# Mutating a nanobody against a RimJ/RimL family acetyltransferase

The target was a RimJ/RimL family protein N-acetyltransferase from Robiginitomaculaceae. Its binding site spanned a helical face, neighboring strands and nearby loops, mixing hydrophobic and charged side chains.

Target sequence: MREIIETENLVLRQLKDKDAMALSKYGSNFDIARMTGSFPHPFPLISAEFKIMHLRSMHERGLAYPYAITENGSDEMIGIMDLCRKSDEDTLEIGYWIAEPAWGKGYASEAGQAILAEADASLKPKKVIAGAFTDNPASHRVLEKMGFMPTGKTEMYFSMARMEKADSALFEREAVSIMNGG

Starting binder, a 124-residue nanobody: QVQLVESGGSLVQPGGSLRLSCAASGRTDRLWYMGWFRQAPGKEREFVAAIDLFDGIANYADSAKGRFTLSRDNTKNTVYLQMNSLKPDDTAVYYCAARFSPWHIGSPSRYDYWGQGTQVTVSS

Computed backbone of the complex, before any changes:
């Protein structure tokens, strides 16, 4: 995986220790915490520091590939997009969030298309998995633009920020369609 | 590559307590979260609690909050679920689970490893 990936509007770079401030600030937004399903609410700076440190450690070990999302001309992190290896090492799991001030600009799909193209070239996963809450149609559209297809399965799953169960739709992206080129 | 072994499941009376253990072995240095799910007959497997093995912070389902405490012993790669004030509705097979990613810890399909389960029965 490249250390820096440039897109039309974005620079996708490695996480830095300073990114914990942006993670705590933007991840404390209740709508982001609600939609990610795993962020604590509130999201204290110390917790964000540990998550950044651990993501960087997993990256150094080849177990995860997190990218800080920044806009061209800015180094402030406005999101994270991460590919994590599953126990089946040929399968990756994608997760992401975008800061609220940056919503509605197509950034999630732009970043995802670039990161997945890089993963196809350098990691060659057989499959990438994702999920999205059934009440979050924007995330469903983002996943479809990145080449994911719904599996038809849903699951009840506990959202940390909601302190409640929610329905999640499961999505997959197959490597074979990428290899054919058309 | 990772094996999870649960113990401590038993028959108890309402209001009683149990402590479940889960010992992890194998390539445990990759694990980010360990936690517990439970499944009652005819129901879907549901999240109970999970603990971040890096910072020690535990998260609980609403049904467990205030009654259950999840803790870890990193020197033994073991987590413990202390269950107090048990109710008949807590009757289930309790499964230990572990995962590599910090995301989506309430999603059973995203856990990488599962134990065999231990039966907890709460009846008068």
């Amino acid at each position: 995986m490249r250390e820096i990936i440039e897109t039309e509007n974005l620079v996708l770079r490695q996480l830095k220790d300073k990114d914990a401030m942006a993670l705590s600030k933007y991840g404390s937004n209740f709508d982001i915490a609600r939609m990610t399903g795993s962020f604590p609410h509130p999201f204290p700076l110390i917790s964000a520091e540990f998550k950044i440190m651990h993501l960087r450690s997993m990256h150094e070990r080849g177990l995860a590939y997190p990218y800080a999302i920044t806009e061209n001309g800015s180094d402030e992190m406005i999101g994270i997009m991460d590919l994590c290896r599953k126990s089946d090492e040929d399968t990756l799991e994608i997760g992401y969030w975008i800061a609220e001030p940056a919503w509605g600009k197509g950034y999630a799909s732009e970043a995802g298309q670039a990161i997945l193209a890089e993963a196809d070239a350098s990691l060659k996963p057989k499959k990438v998995i994702a999920g999205a809450f059934t009440d979050n149609p924007a995330s469903h559209r983002v996943l479809e633009k990145m080449g994911f297809m719904p599996t038809g399965k849903t699951e009840m799953y506990f959202s940390m920020a909601r302190m409640e169960k929610a329905d999640s739709a499961l999505f997959e992206r197959e490597a074979v369609s990428i290899m054919n080129g058309g | 590559q990772v094996q999870l072994v649960e113990s401590g499941g038993s028959l108890v009376q309402p209001g009683g307590s149990l402590r479940l253990s889960c010992a992890a072995s194998g390539r445990t240095d990759r694990l980010w979260y360990m936690g517990w799910f439970r499944q009652a007959p005819g129901k879907e497997r549901e999240f109970v609690a999970a603990i971040d093995l890096f910072d020690g912070i535990a998260n609980y389902a609403d049904s467990a909050k205030g009654r259950f405490t999840l803790s870890r012993d990193n020197t033994k790669n073991t987590v413990y679920l202390q269950m107090n004030s048990l109710k008949p509705d807590d009757t289930a097979v309790y499964y230990c689970a572990a995962r590599f990613s910090p995301w989506h810890i309430g999603s059973p399909s995203r856990y990488d490893y599962w134990g065999q389960g231990t039966q907890v029965t709460v009846s008068s």

No experiment supports the structures or outcomes described here; all are computed predictions. Residues are numbered sequentially along each chain, not by an antibody scheme. Each candidate carried one mutation and was compared with the reference, the best design up to that point, initially the starting binder.

## 1. p.Trp32Leu

Relative to the reference, p.Trp32Leu was predicted to disfavor complex formation. In the binder's CDR1, Trp32 had hydrogen-bonded to target His54 and rested against His54, Leu55 and Met58. Leucine kept only the packing with His54, which suggested that it covered this helical patch poorly. The mutation was discarded.

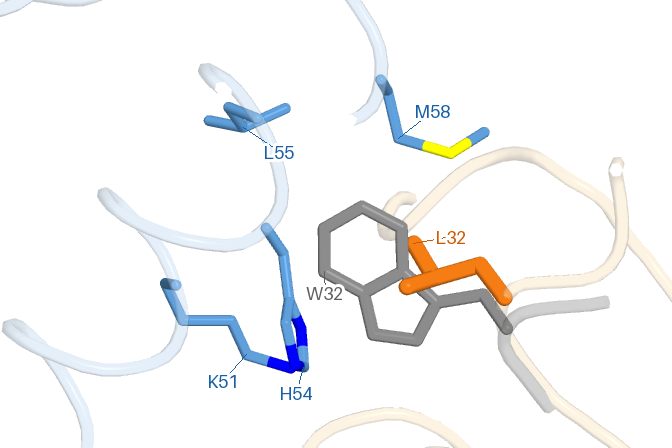
The p.Trp32Leu mutation beside target Lys51, His54, Leu55 and Met58, with the old side chain gray, the new one orange and target residues blue. Only one of the repeated predictions is pictured each time, with dashes for its possible hydrogen bonds; the text goes by what most predictions agree on, which may be fewer bonds.

## 2. p.Arg110Lys

With p.Arg110Lys, the binder's engagement with the target was expected to be impaired. Arg110, in CDR3, had formed a salt bridge with target Glu93 and a backbone hydrogen bond to target Lys86. The candidate could not be placed reliably on the target, so its contacts were unknown. Lysine retains the charge but may have lacked the reach of arginine's broad guanidinium group. Arginine stayed.

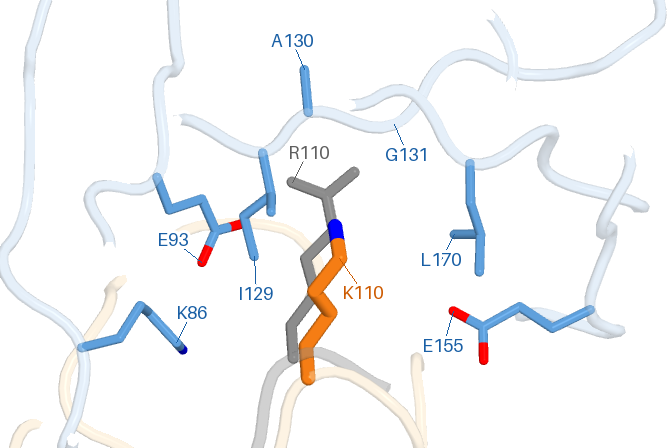
The p.Arg110Lys mutation near target Lys86, Glu93 and Glu155.

## 3. p.Trp103Arg

The predicted affinity conferred by p.Trp103Arg trailed that of the reference. The CDR3 tryptophan had lain against target Phe39 and hydrogen-bonded to target Asp82. Arginine might in principle pair with that aspartate, but no trustworthy model of the complex emerged. The site plausibly needed a large, mostly nonpolar ring, and Trp103 was retained.

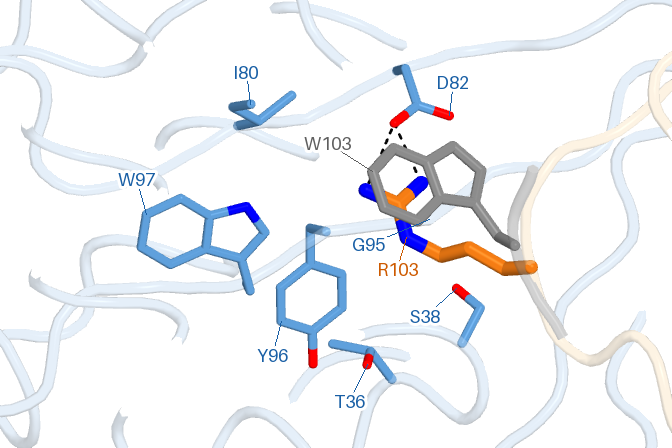
The p.Trp103Arg mutation near target Thr36, Ile80 and Asp82.

## 4. p.Ile105His

The p.Ile105His candidate was predicted to bind less well. Ile105 in CDR3 had leaned on target Met160. Histidine kept that contact, reached target Ser38 and added a backbone hydrogen bond to target Tyr157. These gains did not explain the decline, although a polar ring may have suited the methionine less than isoleucine did. The reference was unchanged.

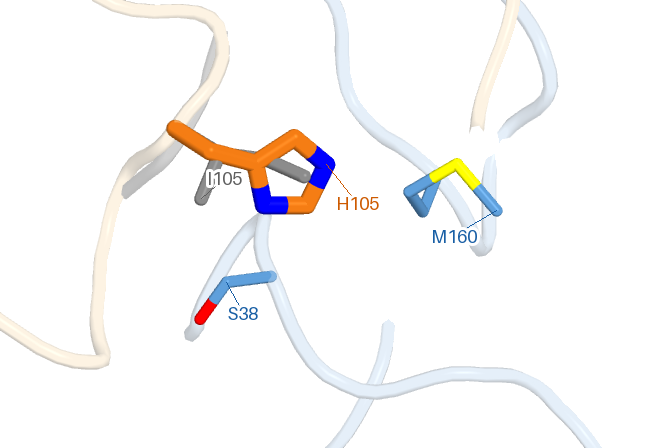
The p.Ile105His mutation with target Ser38 and Met160.

## 5. p.Asp112Gly

Candidate p.Asp112Gly behaved in the models as a severely compromised binder. Asp112 in CDR3 had gripped a target loop through a salt bridge with Lys86 and a hydrogen bond to the Ser87 backbone. The candidate's binding position was uncertain, but glycine offers no side chain for either bond and may also have loosened CDR3. It was rejected.

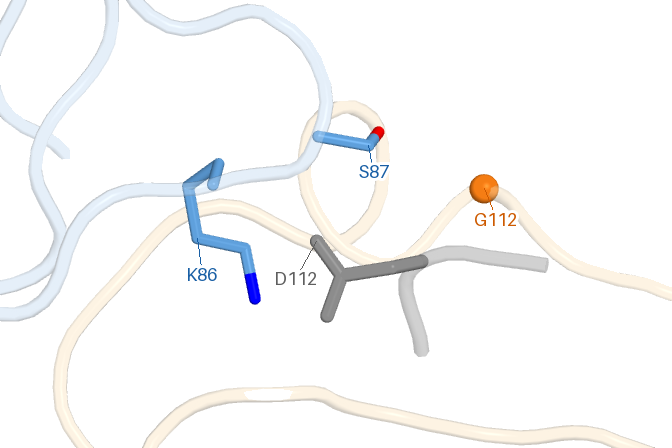
The p.Asp112Gly candidate laid onto the reference's pose, beside target Lys86 and Ser87.

## 6. p.Trp32Thr

With p.Trp32Thr, predicted affinity was neither appreciably raised nor lowered. Threonine gave up tryptophan's hydrogen bond and its contact with target Leu55, but still touched target His54 and Met58. Binder Pro102 also reached Met58, while binder Tyr33 lost its hydrogen bond to target Lys51. Continued coverage of Met58 might explain why threonine fared better than leucine. The reference kept Trp32.

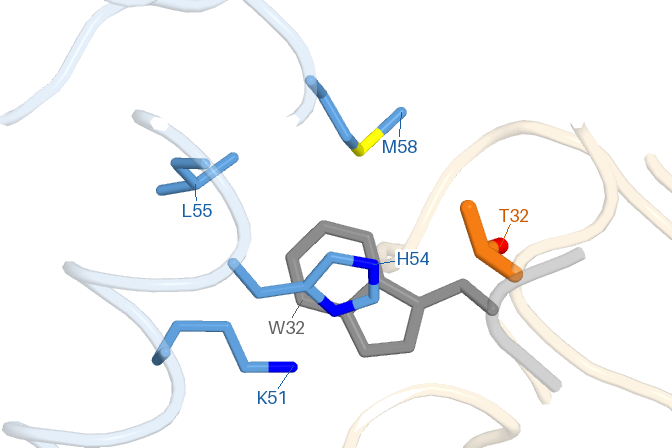
The p.Trp32Thr mutation with target Lys51, His54, Leu55 and Met58.

## 7. p.Trp32Tyr

Relative to the reference, p.Trp32Tyr was predicted to favor complex formation. Tyrosine covered target His54, Leu55 and Met58 as tryptophan had, without the hydrogen bond. Elsewhere, binder Trp103 gained packing with target Thr36 and Ile80, and binder Arg30 hydrogen-bonded to the target's Arg85 backbone, although binder Asp29 lost its salt bridge with target Arg61. The smaller ring may have preserved the patch while letting the loops settle. This candidate became the reference.

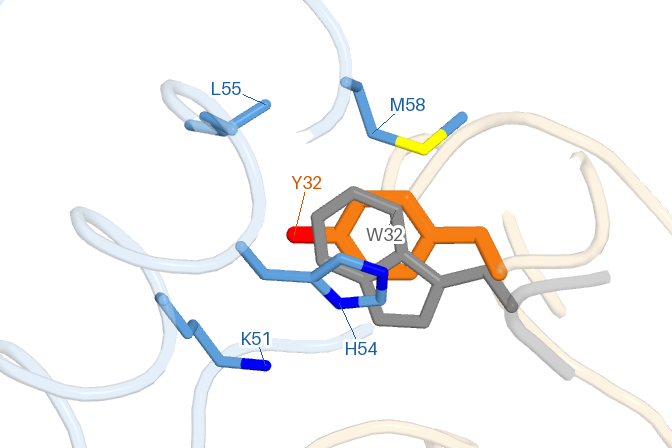
The p.Trp32Tyr mutation with target Lys51, His54, Leu55 and Met58.

## 8. p.Ser109Arg

Once the binder took on p.Ser109Arg, its predicted engagement was strongly impaired. Ser109 in CDR3 had hydrogen-bonded to target Glu155 through both backbone and side chain. Arginine's charge might seem a good match, yet the candidate yielded no dependable arrangement on the target. Its bulk may have disrupted a close fit, and serine remained.

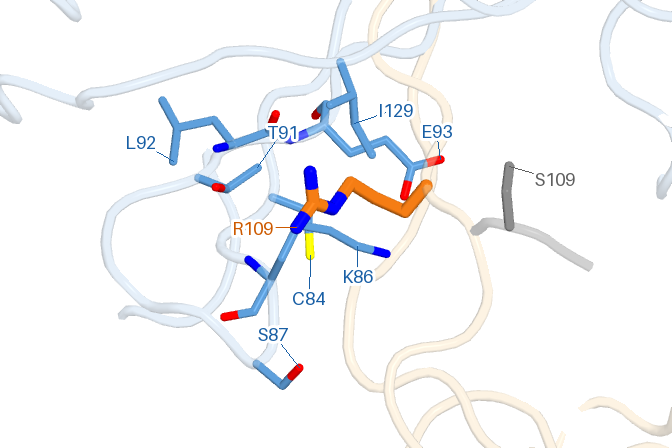
The p.Ser109Arg candidate laid onto the reference's pose, near target Lys86, Ser87 and Glu93.

## 9. p.Pro102Ala

The computed affinity with p.Pro102Ala roughly equaled that of the reference. Pro102 in CDR3 had contacted target Leu55 and made a backbone hydrogen bond to target Ser38. Alanine only grazed these residues and target Lys51, and binder Tyr33 lost its bond to Lys51. The proline's contacts apparently contributed little, but without a gain the mutation was not adopted.

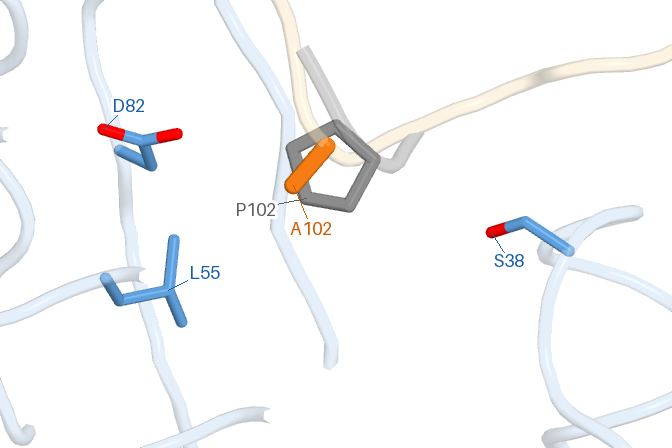
The p.Pro102Ala mutation with target Ser38, Leu55 and Asp82.

## 10. p.Arg30Ile

The p.Arg30Ile candidate was predicted to bind better. Arg30 in CDR1 had touched target Leu63 and hydrogen-bonded to the target's Arg85 backbone, whereas isoleucine merely brushed His54, Arg61 and Leu63. Binder Asp29 exchanged a backbone hydrogen bond to target Arg61 for a salt bridge, and binder Tyr32 shifted its packing from target Met58 to Lys51.

Isoleucine's own contacts did not explain the gain. Removing a positive charge near target Arg61 may have helped, although binder Arg27 now approached that residue. The new reference carried Tyr32 and Ile30.

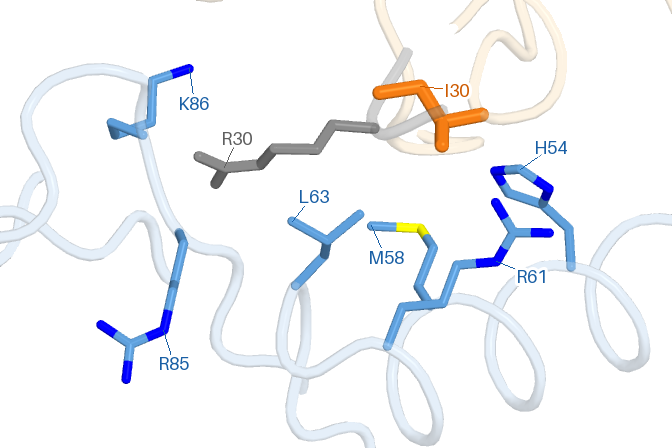
The p.Arg30Ile mutation near target His54, Arg61, Leu63 and Arg85.

## 11. p.Arg99Ala

Candidate p.Arg99Ala was modelled as a far weaker binder. Arg99 in CDR3 had formed a salt bridge with target Glu93 despite lying near the positive target Lys86. Alanine made no lasting contact, and binder Arg110 lost its backbone bond to Lys86. The attraction to Glu93 had presumably outweighed the nearby repulsion, and Arg99 was kept.

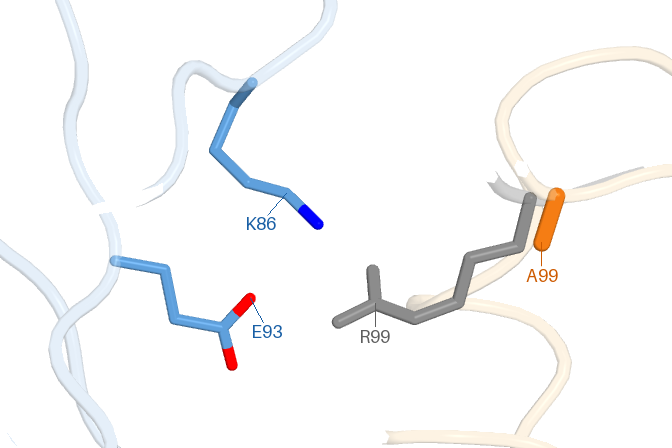
The p.Arg99Ala mutation with target Lys86 and Glu93.

## 12. p.Arg110Ser

With p.Arg110Ser, predicted affinity was greatly lowered. In this reference, Arg110 formed salt bridges with both Glu93 and Glu155 of the target. Serine made neither and scarcely reached target Lys86 and Tyr157. Binder Pro108 also lost its packing with Glu155, and Ser109 its backbone bond to it. A short, neutral residue seemed unable to secure this acidic patch and was discarded.

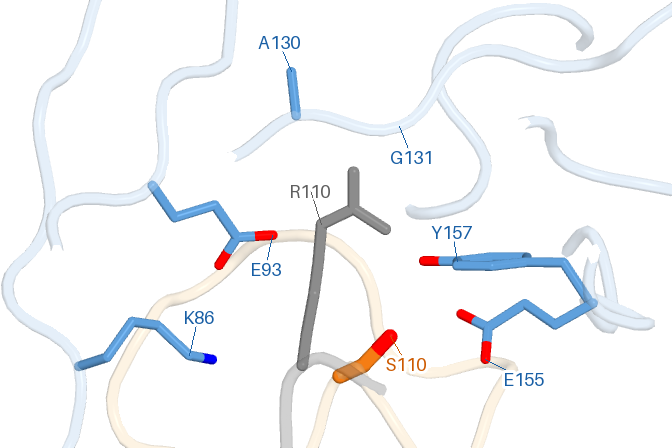
The p.Arg110Ser mutation near target Lys86, Glu93, Glu155 and Tyr157.

## 13. p.Arg110Tyr

Relative to the reference, p.Arg110Tyr was expected to disfavor complex formation. Tyrosine kept the backbone bond to target Lys86 and lay against target Glu93 and Tyr157, but the salt bridges vanished. Its ring may have filled some of the vacated space, softening the loss compared with serine, without replacing arginine's charge pairing. The reference stood.

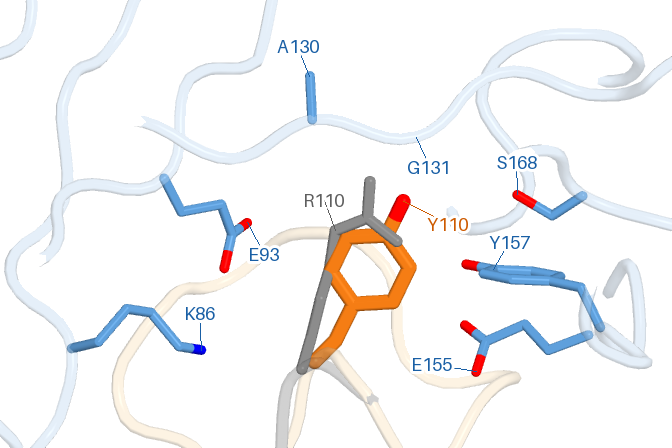
The p.Arg110Tyr mutation near target Lys86, Glu93, Glu155 and Tyr157.

## 14. p.Arg110Lys

When p.Arg110Lys was tried on the reference carrying Tyr32 and Ile30, predicted engagement was severely impaired. Lysine retained the backbone bond to target Lys86 and the packing with Glu93, but formed a salt bridge with neither glutamate. Positive charge alone thus appeared insufficient without arginine's length and geometry. Arg110 remained.

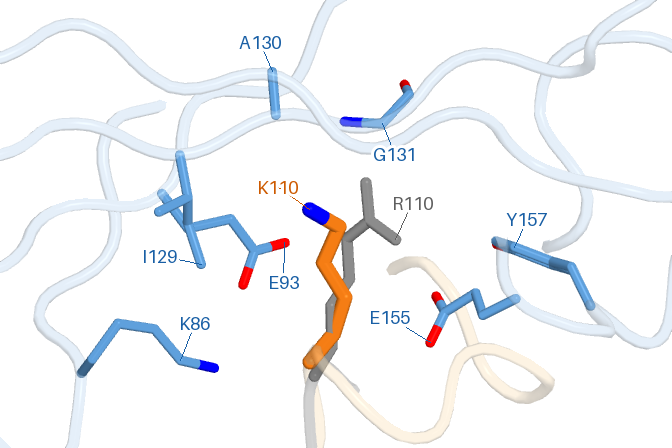
The p.Arg110Lys mutation among target Lys86, Glu93, Glu155 and Tyr157.

## 15. p.His104Phe

The predicted affinity conferred by p.His104Phe about matched that of the reference. His104 in CDR3 had packed against and hydrogen-bonded to target Tyr157. Phenylalanine lost that bond, kept the packing and a backbone bond to target Ser38, and added packing with Ser38 and Gly95. Binder Arg110 meanwhile lost its salt bridge with target Glu155. Gains and losses may have canceled, and histidine stayed.

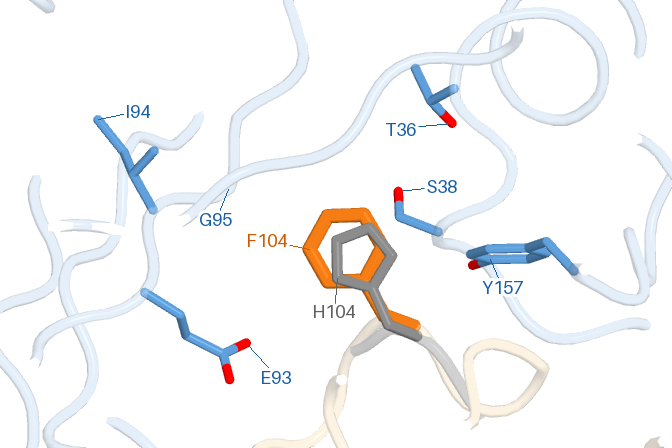
The p.His104Phe mutation near target Ser38, Gly95 and Tyr157.

## 16. p.Phe100Gln

The p.Phe100Gln candidate was predicted to bind better. Like Phe100, the new CDR3 glutamine touched target Met58 and Cys84 and made a backbone hydrogen bond to target His54. Its amide added a hydrogen bond to the target's Arg85 backbone, which phenylalanine's ring cannot form. Binder Asp112 and Tyr113 also gained contacts with the target's Lys86–Ser87 loop. Adding a polar bond without sacrificing packing probably helped, and this candidate became the reference.

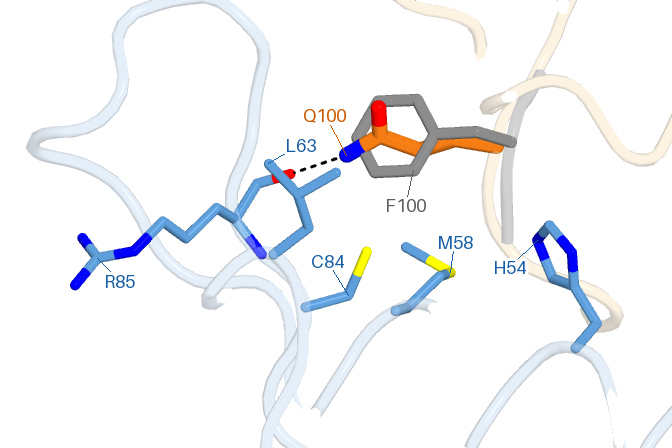
The p.Phe100Gln mutation near target His54, Met58, Cys84 and Arg85.

## The final design

The best design combined p.Trp32Tyr, p.Arg30Ile and p.Phe100Gln. It was predicted to bind far better than the starting nanobody, with a confidently modelled interface.

Final sequence: QVQLVESGGSLVQPGGSLRLSCAASGRTDILYYMGWFRQAPGKEREFVAAIDLFDGIANYADSAKGRFTLSRDNTKNTVYLQMNSLKPDDTAVYYCAARQSPWHIGSPSRYDYWGQGTQVTVSS

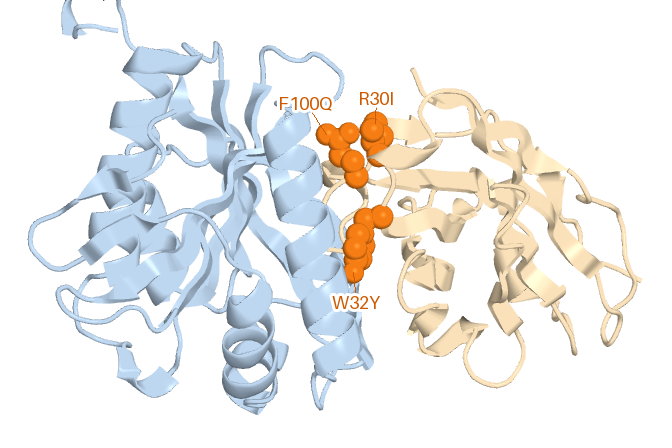
The final complex, with the target pale blue, the binder pale orange and side chains that differ from the start as orange spheres.

## What the target wants from a binder

The predictions favored a precise polar network in CDR3: binder Arg99 and Arg110 facing target Glu93, Arg110 and the small Ser109 facing target Glu155, and Asp112 holding the target's Lys86–Ser87 loop. They also favored tryptophan at binder position 103, near target Phe39 and Ile80, and isoleucine at 105, against target Met160.

Along the target's helical face, the models preferred tyrosine at binder position 32, uncharged isoleucine at 30, and glutamine at 100, which could both pack and reach the target's Arg85 backbone. Alanine at 102 and phenylalanine at 104 were tolerated without benefit.

The predictions argued against removing the CDR3 salt bridges, treating lysine as a substitute for Arg110, placing arginine at 103 or 109, or using leucine at 32 or histidine at 105.